An arginine in a loop of the target lies against the tail end of the starting binder, meeting both its side chains and its backbone. The target is an L,D-TPase catalytic domain-containing protein from Rhodospirillales, and the binder is a 63-residue minibinder. All structures and outcomes here are computed, so even plausible effects on binding remain unmeasured predictions.

Target sequence: MATIKVIAPDKLIYKNQTYKCSIGLSGVSDSKKENDGTTPAGKYKIRSVLYRADKVTRPVTLLDADPIETNDVWCDNPQKKEYNRKVKYSNDFTTEKLWREDNLYDLIVVIGYNDDPVIAGKGSAIFMHVAKPDYETTRGCIALKLADLYQILKTLKPLDTIFILNS

Starting binder: SLPPATRRRIDALFIKWVRHMADKGGQKSPLTAESLREFLRENGATLSEADAQAYVDRFKDRR

Co-folded model of the target and the binder:
């Protein structure tokens, strides 16, 4: 039984609480491809937390939580062996920068989509992260209020899972 | 700007364009205002260059 359930278009359920969220503009898909705007259906492990220590408080959590650094990149190039991994900025690794000008990546929960093994082109960088105030749809991530992410993280455990229901 | 019904139709076509471009080559396909405008014209819709650029920019800014 998954710990977190995501139900399109805007609901995330955890420990009998329903939280508002936003998902990919293209909805949920069981056949996601890189850059198609979908949130991937399926059940995934929760991996770790990243946060902007210069902007927000380190979350209270049992998960590994590390500060985002200015040169952190999440590789979205399916031709690289580092595809869908966190790397450092270089001529080979220019996108996706995790150090954003907006608040979306102030807090990130890394989800185990397409990471064991990584399959080229199936999509990258699927996170839970901070929502815009209007909950604008994402490019595939699951976005929640910062306060809601903090609340969920208080009790989330390393082996907990997220189930994104196929719509 | 756009009248609500027109906006809803353009939004739906925009989602189709995003998926279409991902099917053609993912990261290698250029996500440009002109590509979007061409797709819209092929589907019986029109959008100014400025409005098309705004859609593209907003998509690129999403995460």
């Amino acid at each position: 039984m998954a710990t977190i359930k995501v139900i399109a278009p805007d609901k995330l359920i955890y420990k009998n609480q329903t939280y508002k969220c936003s998902i990919g503009l293209s909805g949920v898909s069981d056949s996601k491809k890189e850059n198609d705007g979908t949130t991937p259906a399926g059940k995934y492990k929760i991996r770790s937390v990243l946060y902007r220590a210069d902007k927000v408080t380190r979350p209270v959590t049992l998960l590994d939580a590390d500060p985002i650094e200015t040169n952190d990149v999440w590789c979205d190039n399916p031709q690289k062996k580092e595809y869908n991994r966190k790397v450092k900025y270089s001529n080979d690794f220019t996108t996706e920068k995790l150090w954003r000008e907006d608040n979306l990546y102030d807090l990130i929960v890394v989800i185990g989509y397409n990471d064991d093994p990584v399959i080229a082109g199936k999509g990258s960088a699927i996170f839970m992260h901070v929502a815009k105030p209007d909950y604008e749809t994402t490019r595939g991530c699951i976005a929640l209020k910062l306060a809601d992410l903090y609340q969920i993280l208080k009790t989330l455990k390393p082996l907990d899972t997220i189930f994104i229901l196929n719509s | 700007s756009l009248p609500p019904a027109t906006r809803r139709r353009i939004d739906a076509l925009f989602i189709k364009w995003v998926r279409h471009m991902a099917d053609k080559g993912g990261q290698k396909s250029p996500l440009t205002a002109e590509s979007l405008r061409e797709f819209l014209r092929e589907n019986g819709a029109t959008l100014s260059e400025a409005d098309a650029q705004a859609y593209v920019d907003r998509f690129k800014d999403r995460r």

That arginine is Arg139, part of a site built mostly from loops. Each candidate makes one replacement in the running best, initially the starting binder, and is compared with it.

## Candidate 1

Q: Ala22, in the binder's first helix, rests against target Asp36. What does asparagine in its place do?

A: It is predicted to impair binding severely and is dropped. No reliable pose emerges, so there are no new contacts to read. Asparagine may be too large for the space.

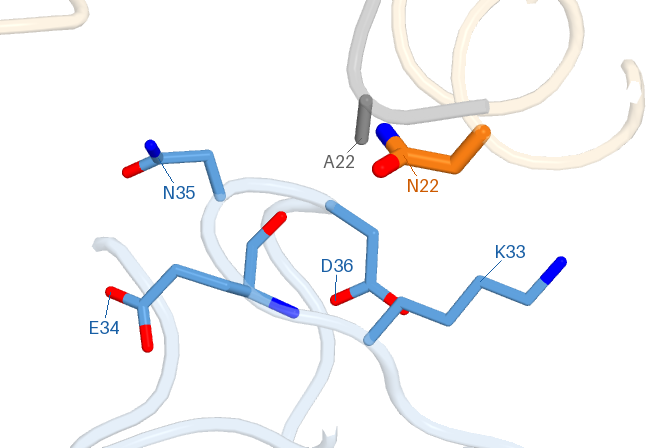
Asparagine in place of Ala22 near target Lys33 to Asp36, with the old side chain gray, the new one orange and target residues blue. These views use one predicted model apiece and draw its polar contacts as dashes; some don't hold up in repeat predictions, and the text doesn't count them.

## Candidate 2

Q: Binder loop residue Leu31 only grazes target Asn35. How does tyrosine fare in its place?

A: The predicted effect is positive, and this becomes the running best. Tyr31 lies against Asn35 and hydrogen-bonds to its backbone. The ring probably supplies contact while the hydroxyl reaches a polar partner that leucine cannot use.

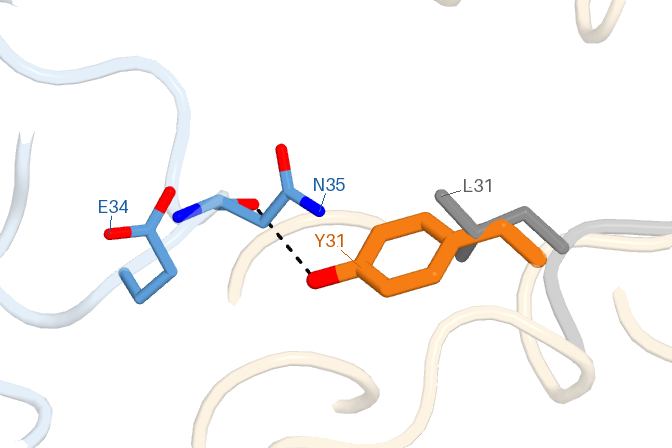
Tyrosine in place of Leu31, with target Glu34 and Asn35.

## Candidate 3

Q: Arg62, in the binder's tail, lies along target residues 136 to 139, with a salt bridge to Glu136 and hydrogen bonds to Thr137. Can lysine take its place?

A: Predicted binding is essentially unchanged, so arginine stays. Lys62 keeps the salt bridge and hydrogen bonds, and packs against target Leu25 rather than Glu136. Either long, positive side chain seems to serve.

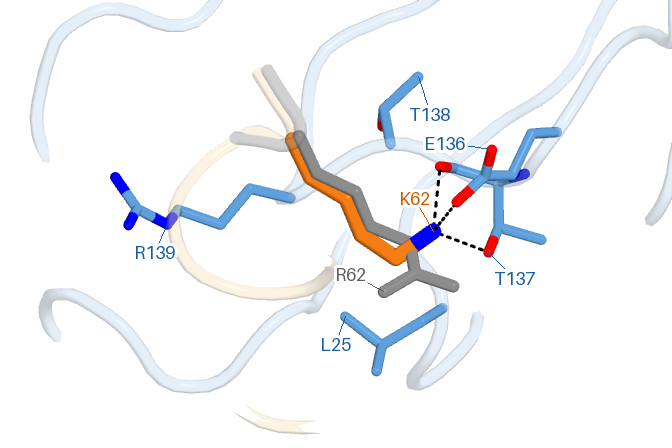
Lysine in place of Arg62, with target Leu25 and Glu136 to Arg139.

## Candidate 4

Q: What happens with phenylalanine in place of binder Ala22, which sits against target Asp36?

A: It is predicted to destabilize the complex greatly, and alanine remains. Again no trustworthy pose is found. With polar and aromatic replacements both faring badly, size is the likely problem.

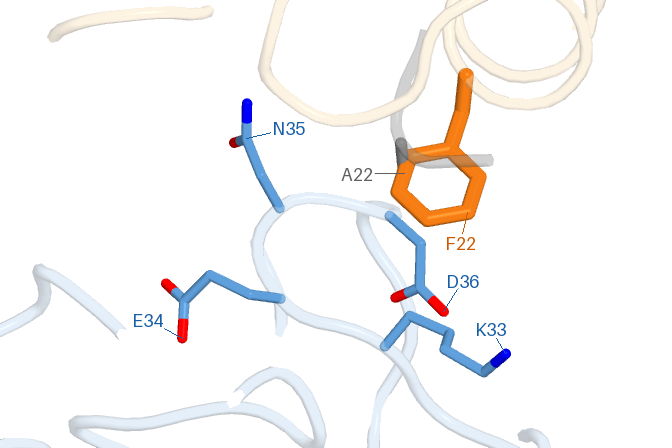
Phenylalanine in place of Ala22, with target Lys33 to Asp36.

## Candidate 5

Q: Asp23, in the binder's first helix, forms a salt bridge with target Lys33. What about glutamate in its place?

A: The predicted effect is neutral, and the running best stands. Glu23 makes no lasting contact with the target, which suggests that the bridge contributes little.

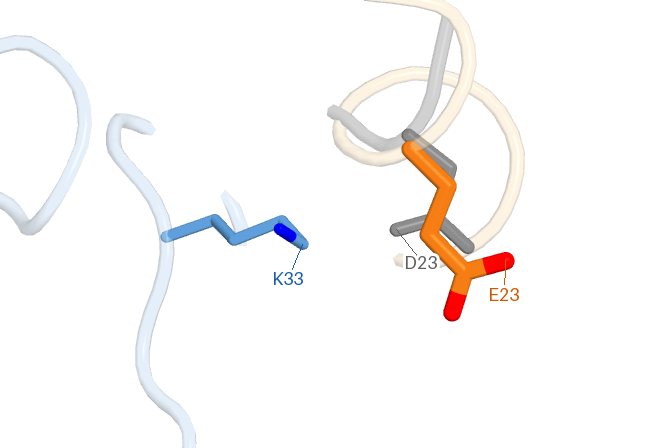
Glutamate in place of Asp23, with target Lys33.

## Candidate 6

Q: Asp61, in the binder's third helix, brushes target Arg100. Does asparagine in its place matter?

A: Binding is predicted to stay much the same, so aspartate is retained. Asn61 touches Arg100 just as lightly, so the negative charge apparently does little here.

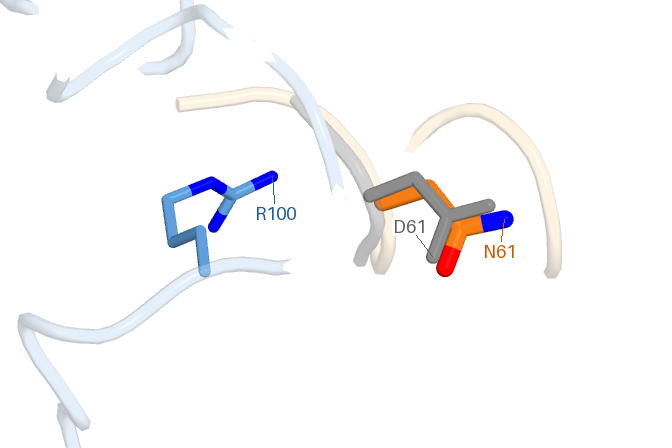
Asparagine in place of Asp61, with target Arg100.

## Candidate 7

Q: Val18, in the binder's first helix, presses against target Asp36. What follows from asparagine in its place?

A: The predicted effect is strongly negative, and valine stays. Asn18 hydrogen-bonds to the backbone of target Asn35 and Asp36, while binder Tyr31 loses its bond to Asn35. The new bonds probably cannot repay that loss and the loss of nonpolar packing.

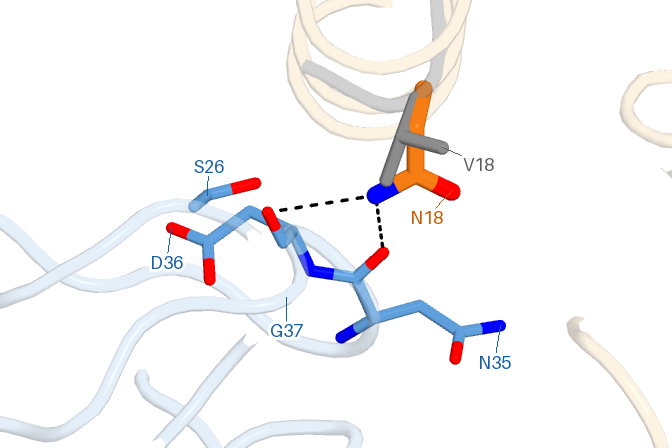
Asparagine in place of Val18, with target Ser26, Asn35, Asp36 and Gly37.

## Candidate 8

Q: How does leucine do in place of binder Val18, the neighbor of target Asp36?

A: It is predicted to improve binding and joins Tyr31 in the running best. Leu18 reaches target Leu25 as well as Asp36, likely filling the space between them better. Binder Arg19 gains a salt bridge to Asp36 and a hydrogen bond to the backbone of target Ser31, though it nears the positive Lys33. Binder Lys60 loses its backbone hydrogen bond to Arg139.

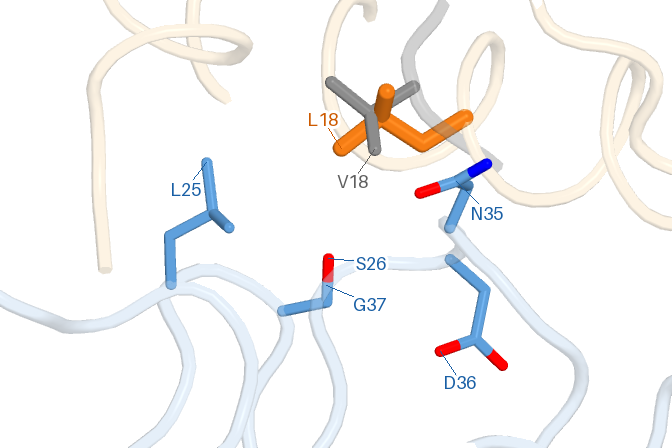
Leucine in place of Val18, with target Leu25, Ser26, Asn35 and Asp36.

## Candidate 9

Q: Binder Arg62 now touches target Leu25 as well as residues 136 to 139. What does lysine in its place do in this setting?

A: No appreciable change in binding is predicted, and arginine is kept. Lys62 preserves the links to Glu136 and Thr137, although binder Arg63 loses its backbone hydrogen bond to Arg139. The shared charge may again be what counts.

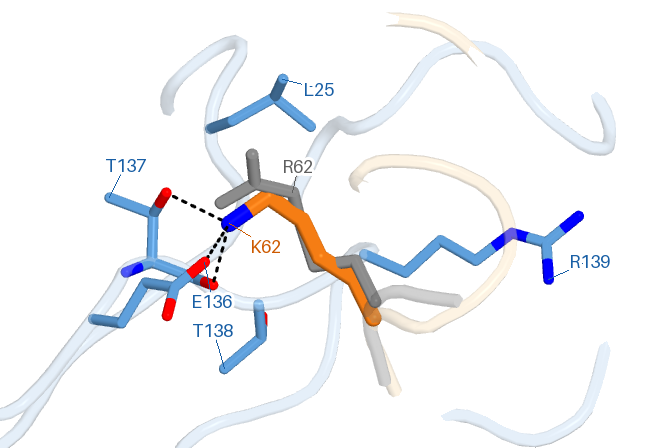
Lysine in place of Arg62, beside target Leu25 and Glu136 to Arg139.

## Candidate 10

Q: Binder Leu18 nestles against target Leu25 and Asp36. What is the effect of alanine in its place?

A: The complex is predicted to be greatly destabilized, so leucine stays. Ala18 merely skims target Asn35 and Asp36. Binder Arg19 trades its bonds to Ser31 and Asp36 for contact with Ser26, while binder Lys60 and Asp61 gain backbone hydrogen bonds to Arg139 and Arg100, respectively. These apparently cannot make up for the missing nonpolar bulk.

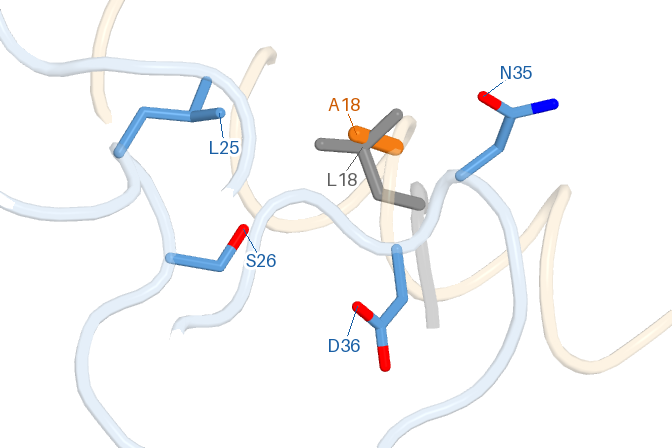
Alanine in place of Leu18, with target Leu25, Ser26, Asn35 and Asp36.

## Candidate 11

Q: Arg19, in the binder's first helix, pairs with target Asp36 and hydrogen-bonds to the Ser31 backbone, close to Lys33. How does histidine fare in its place?

A: It is predicted to impair binding and is set aside. His19 makes only glancing contact with target Ser26, Asp36 and Thr38. Shorter and mostly uncharged, it probably cannot supply arginine's bonds.

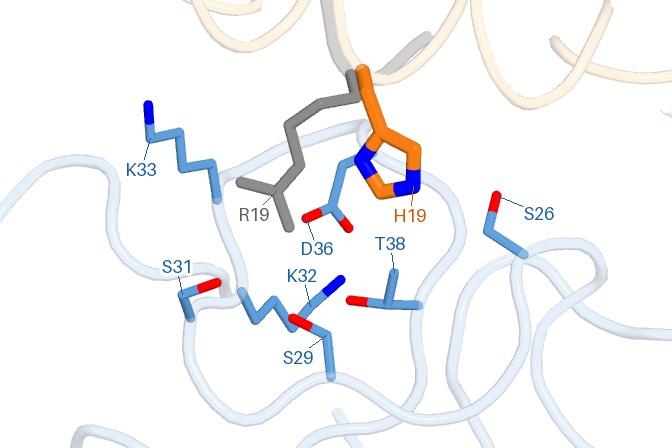
Histidine in place of Arg19, with target Ser26, Ser31, Lys33, Asp36 and Thr38.

## Candidate 12

Q: Binder Asp23 still forms its salt bridge with target Lys33. With Leu18 present, what does glutamate in its place do?

A: The predicted effect is negligible, and aspartate remains. Glu23 leans on Lys33 without a salt bridge, again suggesting that the pairing is dispensable.

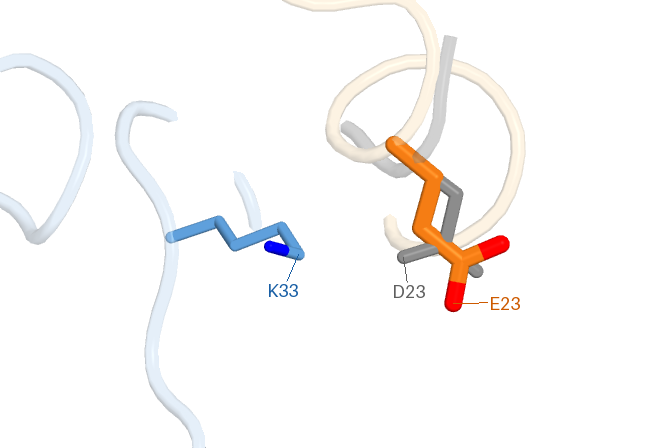
Glutamate in place of Asp23, beside target Lys33.

## Candidate 13

Q: Binder loop residue Pro30 has no persistent contact with the target. What comes of lysine in its place?

A: The complex is predicted to be stabilized, and Lys30 enters the running best. It makes no steady contact either, so the contacts do not explain the gain. Removing proline's backbone constraint might let the loop settle differently.

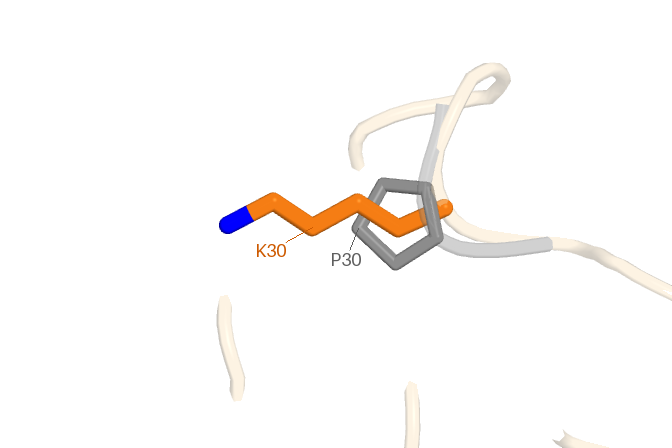
Lysine in place of Pro30, with no target residue near enough to draw.

## Candidate 14

Q: Ile15, in the binder's first helix, sits against target Ser26. What about valine in its place?

A: Predicted binding holds level, and isoleucine is retained. Val15 still meets Ser26, so isoleucine's extra carbon seems unnecessary.

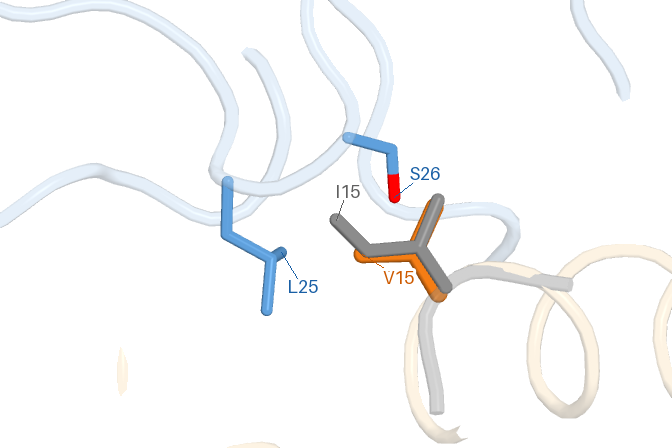
Valine in place of Ile15, with target Leu25 and Ser26.

## Candidate 15

Q: Lys60, in the binder's third helix, now only grazes target Arg139. What does alanine in its place change?

A: The predicted effect is neutral, so lysine stays. Ala60 makes the same faint contact, suggesting that the long side chain adds little. Meanwhile binder Lys28 moves away from target Asn35 and Arg139 and hydrogen-bonds to Thr95.

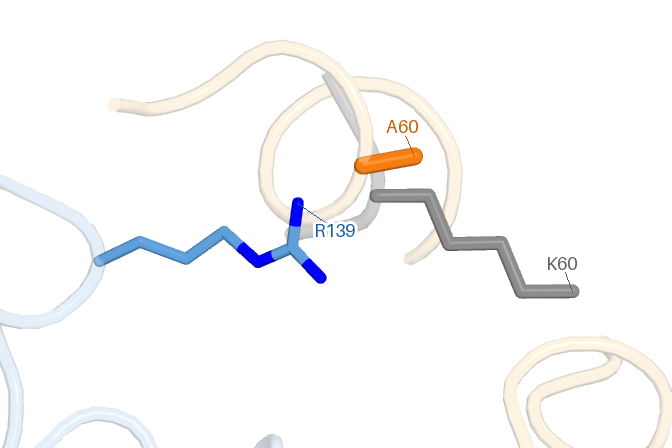
Alanine in place of Lys60, with target Arg139.

## Candidate 16

Q: Binder loop residue Lys28 touches target Asn35 and forms a salt bridge with Asp76, but lies near the like-charged Arg139. How does asparagine do in its place?

A: Binding is predicted to be about the same, and lysine is kept. Asn28 hydrogen-bonds to Arg139, while binder Arg63 loses hydrogen bonds to target Tyr105 and the Ala125 backbone. The new bond and relief from repulsion may offset these losses and the missing bridge.

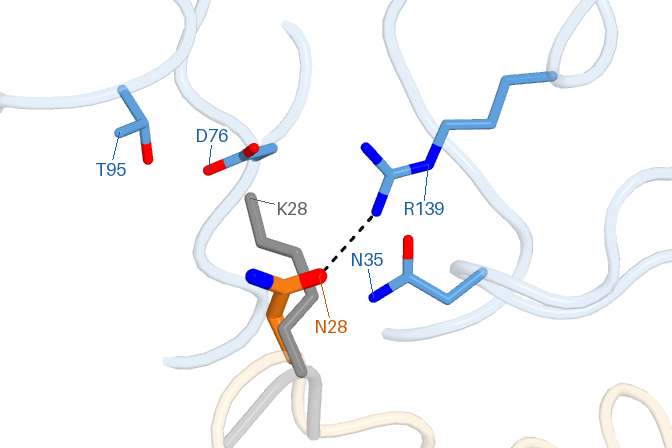
Asparagine in place of Lys28, with target Asn35, Asp76, Thr95 and Arg139.

## Candidate 17

Q: What about glutamine in place of binder Lys28, with its contacts to target Asn35 and Asp76 near Arg139?

A: The complex is predicted to be neither stabilized nor destabilized, and the running best stands. Gln28 also hydrogen-bonds to Arg139, and binder Arg63 loses the same bonds. Both amides seem to make an even trade.

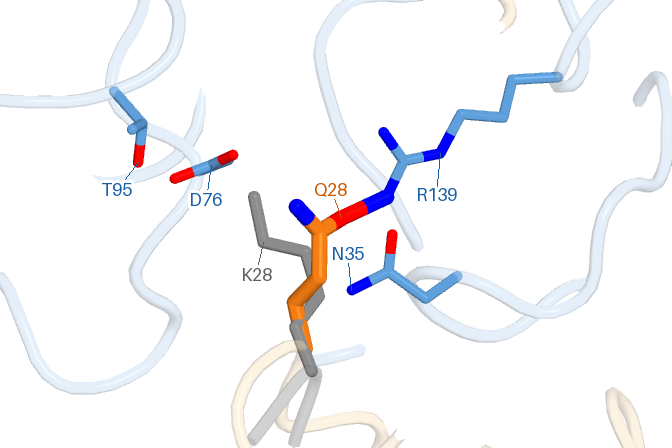
Glutamine in place of Lys28, with target Asn35, Asp76, Thr95 and Arg139.

## What this target wants

The best design overall is candidate 13, with leucine in place of Val18, lysine in place of Pro30 and tyrosine in place of Leu31. It is predicted to bind far better than the starting binder, through a confidently modelled interface.

Final binder: SLPPATRRRIDALFIKWLRHMADKGGQKSKYTAESLREFLRENGATLSEADAQAYVDRFKDRR

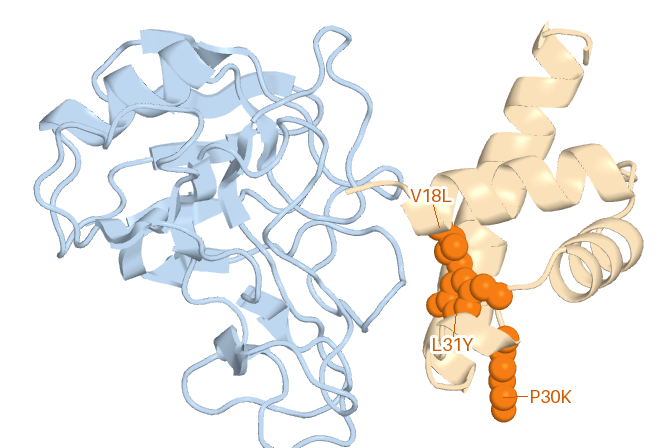
The final complex, with the target pale blue, the binder pale orange and the side chains that differ from the start as orange spheres.

The predictions favor a close fit around target Leu25, Asn35 and Asp36. That means nonpolar leucine at binder position 18, small alanine at 22, arginine at 19 to reach Asp36 and Ser31, and tyrosine at 31 to bond with the Asn35 backbone. They also prefer lysine to proline at 30, for unclear reasons.

At target Glu136 and Thr137, either arginine or lysine suits binder position 62. Binder Phe14 and Phe59 cover target Leu25, binder Arg58 pairs with Glu136, and binder Arg63 engages Glu96, Tyr105 and Arg139, but none of these four was varied. Binder positions 15, 23, 28, 60 and 61 tolerate the replacements tried.

The predictions argue against enlarging binder position 22, making 18 small or polar, or giving up arginine's reach and charge at 19.